Target, a bacterial ABM domain-containing protein (possibly a single domain of it): MAYVLAVNWTAKEGHEAEIHEILRILGDASRQEPGVITYTTHVDPDNPREFFIYEKYHDVGGLEAHQETAHFKQYVLEKAIPLLKARVRRTFVDF

Starting design, an 81-residue minibinder: NKKKLRKRFISVIESFLKEGKSDPKSLKKLRKRAFEFLQETDDEELQMAALQLAAAVVKAEKNGSDLSESLEEMLKTLANN

This is the structural model for those sequences.
């Protein structure tokens, strides 16, 4: 059963370009993971601080492996978190 | 419920501080617990707190930085909300 995440990132004012680049790099690396089916990044065309990430994993083990990668630790935990005003994640399973 | 999840998150941090363990196995356990907590809630504030905890643990795992001060600051922030 595939494990689906819908994630909204809101960049702190003045940091939207840096968050955009972080997501480009993170997305490129994440799509190469064997546990990742889909990893797509989106920016709101009218609100450049608002980003949406759609993530699909083969199972919860794929998500767990993603969280152990060097690129997750570096680009999410070390770089992005201090630059975000808000982040919310919702979890679904497909049917 | 948010109130119960916040209390449990605070309890996890307090227990870690009380035990004072900073060996690699204990740090990995705390990081995994933070990700478990992230999965248990849709609340924006608690998700961010869980990620901030994970980030602090990764920093301690990487360079041996003192995790206690970061955890105490998190407790103060959580208690004020």
């Amino acid at each position: 059963m595939a494990y689906v995440l819908a994630v909204n990132w809101t960049a702190k004012e003045g940091h939207e370009a840096e968050i955009h680049e972080i997501l480009r790099i993170l997305g490129d690396a994440s799509r190469q993971e064997p546990g990742v089916i889909t990893y797509t990044t989106h920016v709101d065309p009218d609100n450049p601080r608002e980003f949406f990430i759609y993530e699909k994993y083969h199972d919860v083990g794929g998500l767990e492996a993603h969280q152990e990668t060097a690129h997750f630790k570096q680009y999410v935990l070390e770089k992005a978190i201090p630059l975000l005003k808000a982040r919310v994640r919702r979890t679904f399973v497909d049917f | 419920n948010k109130k119960k999840l916040r209390k449990r998150f605070i309890s996890v941090i307090e227990s870690f501080l009380k035990e004072g363990k900073s060996d690699p196995k204990s740090l990995k356990k705390l990081r995994k617990r933070a990700f478990e907590f992230l999965q248990e809630t849709d609340d924006e504030e608690l998700q961010m707190a869980a990620l901030q905890l994970a980030a602090a643990v990764v920093k301690a795992e990487k360079n041996g930085s003192d995790l206690s001060e970061s955890l105490e600051e998190m407790l103060k922030t959580l208690a004020n909300n």

The site on the target has a helical part (Gln67, Glu68, Phe72, Lys73, Leu77, Glu78, Ile81), a loop residue (Leu84) and a strand part (Tyr3 and Lys85 through Thr91). The binder meets it with helices 2 and 3. All structures and outcomes here are computed, and none has been confirmed by experiment.

Each design makes substitutions in the binder's running best, initially the starting design, and is compared with it.

## Design 1: Leu51Glu

Leu51Glu gives a poorer predicted binder. On helix 3, Leu51 packs against the target's Ile81 and Arg87. Glutamate keeps that packing and adds a salt bridge to Arg87, while the binder's Met48 loses touch with Ile81. Pairing opposite charges is evidently not enough here.

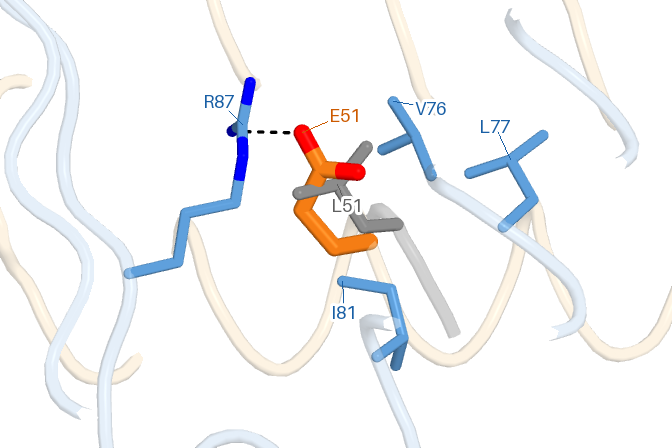
Leu51Glu near the target's Leu77, Ile81 and Arg87, with the old side chain gray, the new one orange and target residues blue. Each close-up shows one of several predicted models, with close polar atoms joined by dashes; only those that persist from model to model count as bonds in the text.

## Design 2: Ala54Asn

With Ala54Asn, predicted affinity decreases sharply. Both side chains lie against the target's Leu77 from helix 3, but asparagine is larger and brings a polar amide to a greasy neighbor. The binder's Leu38 also loses the target's Arg89, and Met48 loses Ile81, suggesting that the extra bulk disturbs the wider fit.

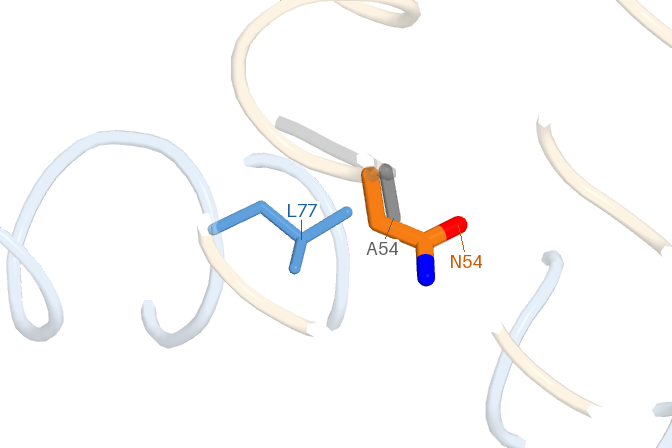
Ala54Asn beside the target's Leu77.

## Design 3: Gln52Glu

Gln52Glu leaves predicted affinity essentially unchanged. This helix 3 position only grazes the target's Ile81 before and after, which probably explains why it tolerates a charge. A salt bridge appears between the binder's Asp42 and the target's Arg90 without evident benefit, and the substitution is not kept.

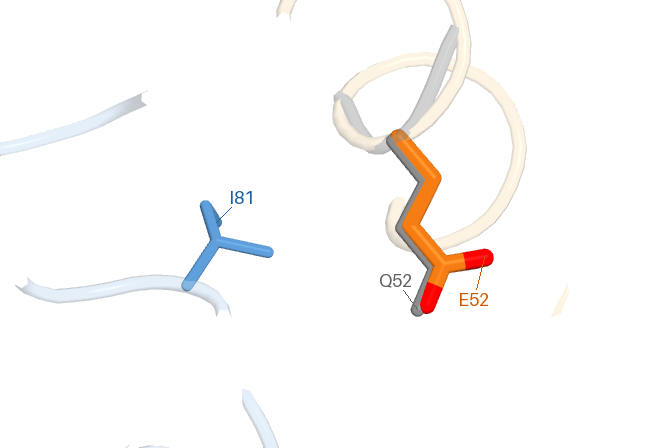
Gln52Glu next to the target's Ile81.

## Design 4: Leu51Tyr and Ala54Ile

Together, Leu51Tyr and Ala54Ile are expected to reduce affinity greatly. Tyr51 retains the packing on the target's Ile81 and Arg87 and adds a hydrogen bond to Arg87, while Ile54 still meets Leu77. Both substitutions enlarge the same face of helix 3, so crowding is plausible, although neither can be blamed alone.

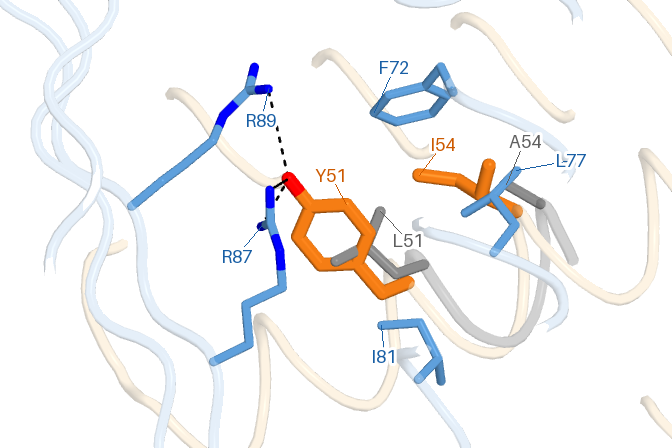
Leu51Tyr and Ala54Ile with the target's Phe72, Leu77, Ile81, Arg87 and Arg89.

## Design 5: Leu38Tyr and Gln47Phe

The design with Leu38Tyr and Gln47Phe is far less likely to bind, by the model. In the running best, Leu38 on helix 2 and Gln47 on helix 3 both rest against the target's Arg89, and Gln47 hydrogen-bonds to its backbone. Phenylalanine's side chain cannot make that bond, and the rings may be too bulky. The model cannot place this binder reliably, so its new contacts are unknown.

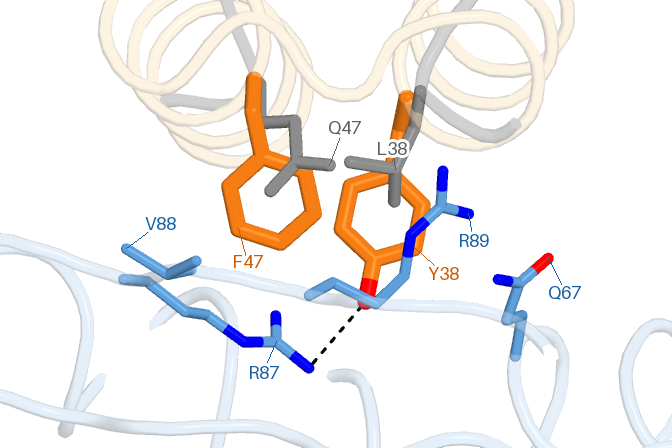
Leu38Tyr and Gln47Phe with the target's Gln67, Arg87, Val88 and Arg89.

## Design 6: Arg31Trp and Ala54Val

Arg31Trp with Ala54Val makes a much poorer predicted binder. Tryptophan removes the charge that lets Arg31, on helix 2, pair with the target's Glu68, and valine puts a branched side chain where alanine meets Leu77. Either could be costly, but no dependable bound arrangement emerges to show what happens.

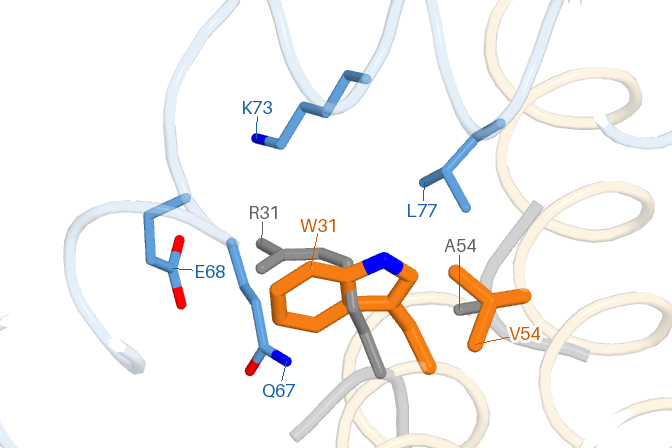
Arg31Trp and Ala54Val with the target's Gln67, Glu68, Lys73 and Leu77.

## Design 7: Arg31Asp

Predicted affinity decreases steeply with Arg31Asp. Arg31 forms a salt bridge with the target's Glu68, despite lying near the positive Lys73. The short, acidic aspartate finds no lasting partner, and the binder's Val58 comes away from Lys73. Reaching Glu68 seems to matter more than relieving the repulsion from Lys73.

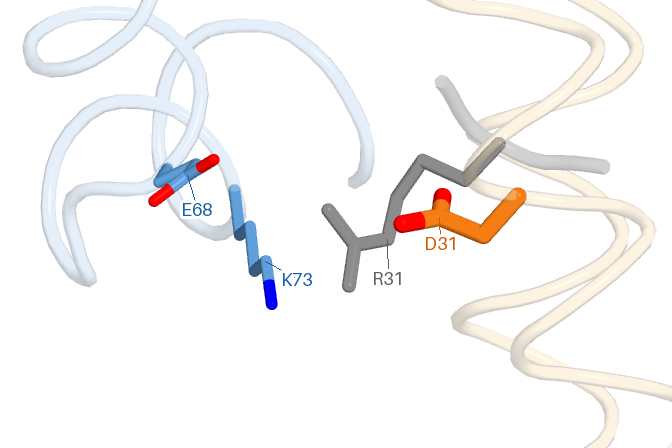
Arg31Asp near the target's Glu68 and Lys73.

## Design 8: Leu51Asp

Leu51Asp gives a better predicted binder and becomes the running best. Aspartate preserves the packing on the target's Ile81 and Arg87 and gains a salt bridge to Arg87, while the binder's Met48 loses Ile81. Glutamate makes the same contacts with the opposite outcome, so these alone do not explain the gain. Perhaps the shorter side chain positions its charge with less crowding.

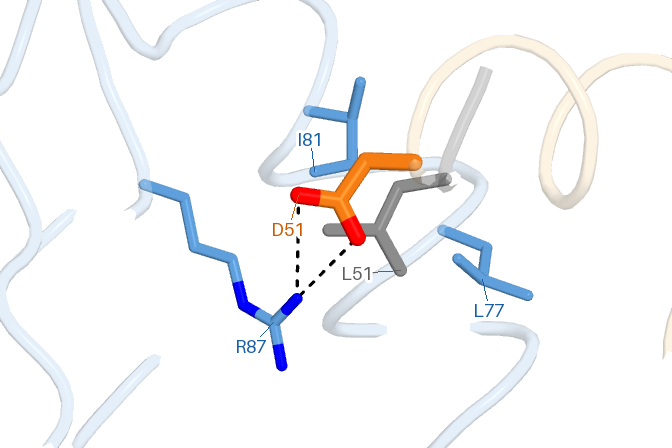
Leu51Asp with the target's Leu77, Ile81 and Arg87.

## Design 9: Met48Glu and Ala54Phe

Combining Met48Glu and Ala54Phe is expected to reduce affinity severely. On helix 3, a charge replaces the methionine lying against the target's Ala86, and a large ring replaces the methyl facing Leu77. The binder's placement is too uncertain to read contacts from, though the result fits the idea that position 54 has little room.

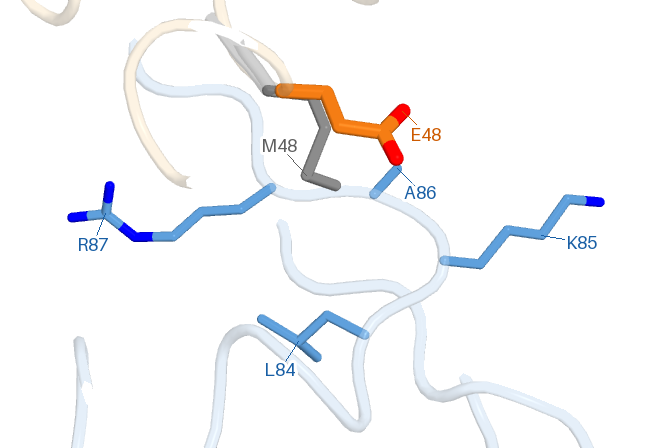
Met48Glu, laid onto the earlier design's pose, with the target's Leu84, Lys85, Ala86 and Arg87.

## Design 10: Leu38Val and Met48Arg

With Leu38Val and Met48Arg, the design is less likely to bind, by the model. Val38 still touches the target's Arg89, but Arg48 gives up methionine's packing on Ala86 and settles on nothing else. The nearby Lys85 and Arg87 may repel it, though the smaller valine could also contribute. Elsewhere, the binder's Glu44 loses Ala86, and Asp51 gains a salt bridge to Arg89.

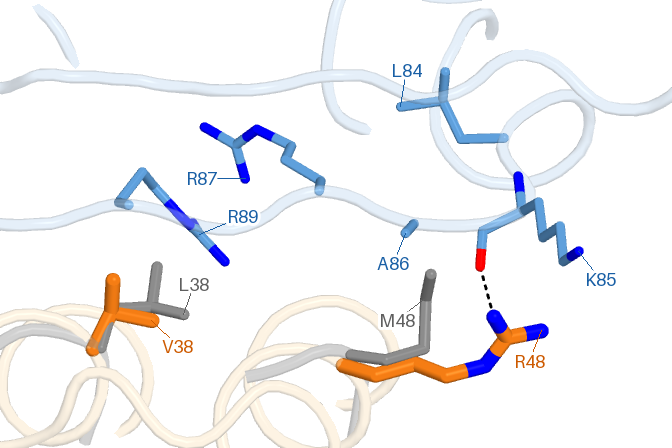
Leu38Val and Met48Arg with the target's Leu84, Lys85, Ala86, Arg87 and Arg89.

## Design 11: Phe35Tyr and Gln39Asp

Predicted affinity increases with Phe35Tyr and Gln39Asp, and both are carried forward with Asp51 as the running best. On helix 2, Tyr35 keeps phenylalanine's packing against the target's Gln67 and Phe72 and adds a hydrogen bond to the Gln67 backbone. Asp39 trades glutamine's hydrogen bond to the target's Tyr3 for a salt bridge with Arg89. The binder's Val58 loses Leu77. Both new polar contacts could help, but their contributions cannot be separated.

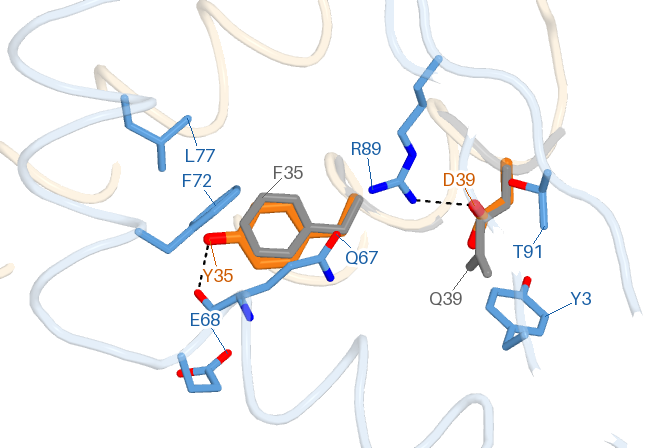
Phe35Tyr and Gln39Asp with the target's Tyr3, Gln67, Phe72 and Arg89.

## Design 12: Glu44Pro

Glu44Pro makes no clear difference to predicted affinity and is not retained. Glu44 lies against the target's Ala86 and Val88, whereas proline touches only Val88. The binder's Asp42 also loses its packing and salt bridge with Arg90. These contacts appear dispensable, and the position near the start of helix 3 may explain why proline is tolerated.

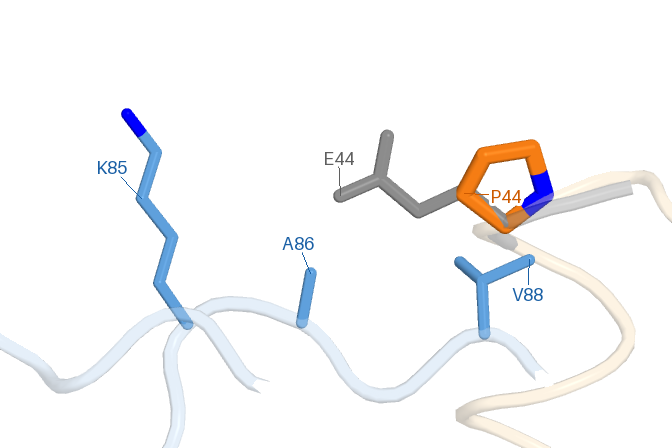
Glu44Pro beside the target's Lys85, Ala86 and Val88.

## Design 13: Tyr35His and Ala55Tyr

Tyr35His with Ala55Tyr yields a far poorer predicted binder. His35 packs on the target's Gln67, Phe72 and Leu77 but lacks the backbone hydrogen bond. On helix 3, Ala55 sits against Leu77, while the much larger Tyr55 reaches Glu78, Ile81 and Pro82 instead. Touching more of the target does not ensure a good fit, and either substitution could be responsible.

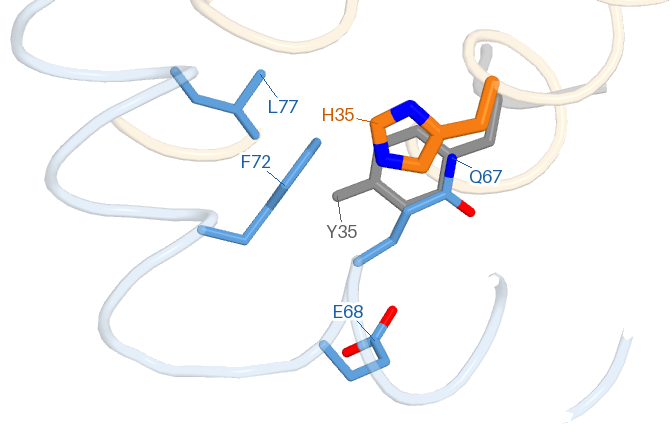
Tyr35His with the target's Gln67, Glu68, Phe72 and Leu77.

## Design 14: Arg31Ser and Lys62Tyr

A large reduction in affinity is expected from Arg31Ser and Lys62Tyr. Arg31 pairs with the target's Glu68, and Lys62 on helix 3 with Glu78, but neither neutral replacement holds a stable contact. The binder's Tyr35 also loses its hydrogen bond to Gln67. A new salt bridge from the binder's Glu61 to the target's Lys73 apparently cannot make up for these losses.

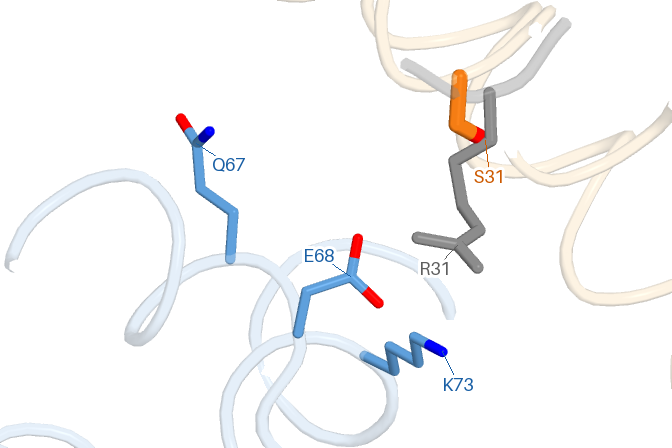
Arg31Ser near the target's Gln67, Glu68 and Lys73.

## Design 15: Met48Phe

Met48Phe is about as likely to bind as the running best, by the model, so methionine stays. Met48 here touches the target's Leu84 and Ala86, and the ring extends that packing to Lys85 and Arg87. Elsewhere, the binder's Ala55 gains Ile81 and Val58 gains Leu77, while Asp42 loses Arg90 and Glu44 loses Ala86. The gains and losses may simply balance.

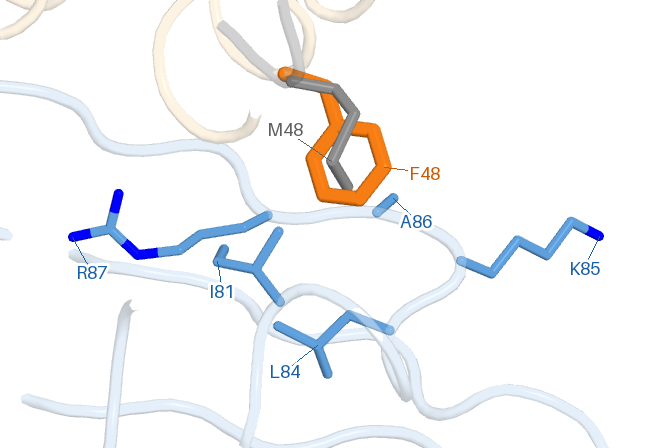
Met48Phe with the target's Ile81, Leu84, Lys85, Ala86 and Arg87.

## Design 16: Gln47Glu

Gln47Glu is expected to reduce affinity. Glutamate still packs on the target's Val88 but loses the hydrogen bond to the Arg89 backbone. Glutamine's amide can donate such a bond and a carboxylate cannot, which is a likely cause. The binder also gains a salt bridge from Lys32 to Glu68 and loses the one from Asp42 to Arg90.

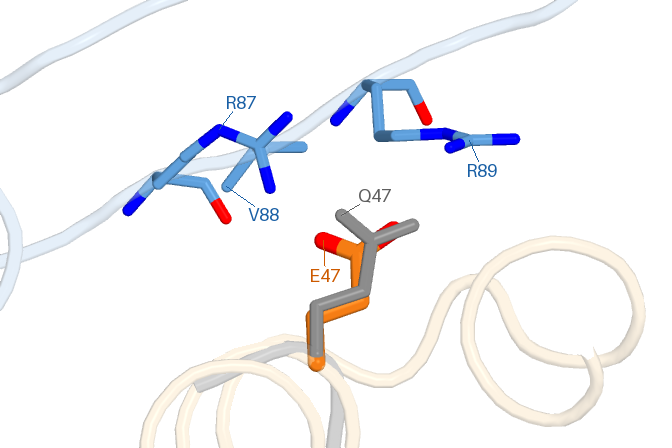
Gln47Glu beside the target's Arg87, Val88 and Arg89.

## Design 17: Tyr35Lys

Under Tyr35Lys, predicted affinity decreases. Lysine forms a salt bridge with the target's Glu68 but gives up tyrosine's packing on Gln67 and Phe72 and its backbone hydrogen bond. Although the binder's Arg31 now bonds to the Gln67 backbone, the ring's packing seems harder to replace.

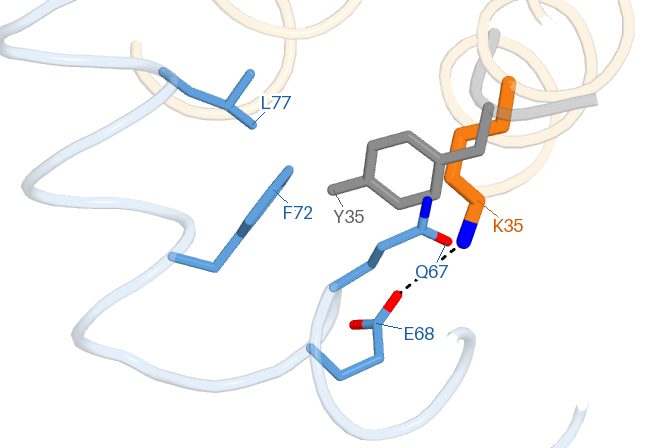
Tyr35Lys with the target's Gln67, Glu68, Phe72 and Leu77.

## What the predictions favor

The best design overall is Design 11, which carries Phe35Tyr, Gln39Asp and Leu51Asp. It is a far better predicted binder than the starting design, and its interface is modelled with confidence.

Final sequence: NKKKLRKRFISVIESFLKEGKSDPKSLKKLRKRAYEFLDETDDEELQMAADQLAAAVVKAEKNGSDLSESLEEMLKTLANN

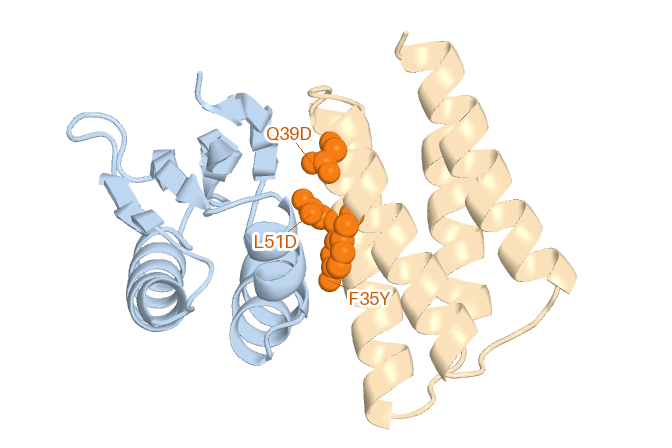
The whole final complex, with the target pale blue, the binder pale orange and side chains that differ from the start as orange spheres.

Along the target's strand, the predictions favor short acidic side chains facing the arginines: the binder's Asp51 at Arg87 and Asp39 at Arg89. Length appears to matter, since glutamate at 51 lowers predicted affinity. Position 47 is best left as glutamine, which bonds to the Arg89 backbone. Leu38 packs on Arg89, and position 48 accepts methionine or phenylalanine against Leu84 and Ala86.

On the target's helices, the predictions favor the binder's Arg31 opposite Glu68 and a ring at 35 against Gln67 and Phe72. The best design uses tyrosine there, though its benefit is seen only alongside Asp39. Alanine suits positions 54 and 55 against Leu77, and Lys62 complements Glu78, but the evidence for 55 and 62 comes only from paired substitutions. Positions 44 and 52 tolerate the changes tried.

The predictions argue against enlarging Ala54, removing the positive charge at 31 or giving up the amide at 47, and more tentatively against a charge at 48. They also caution against trading good packing for a salt bridge, which appears to help only when the side chain fits its place.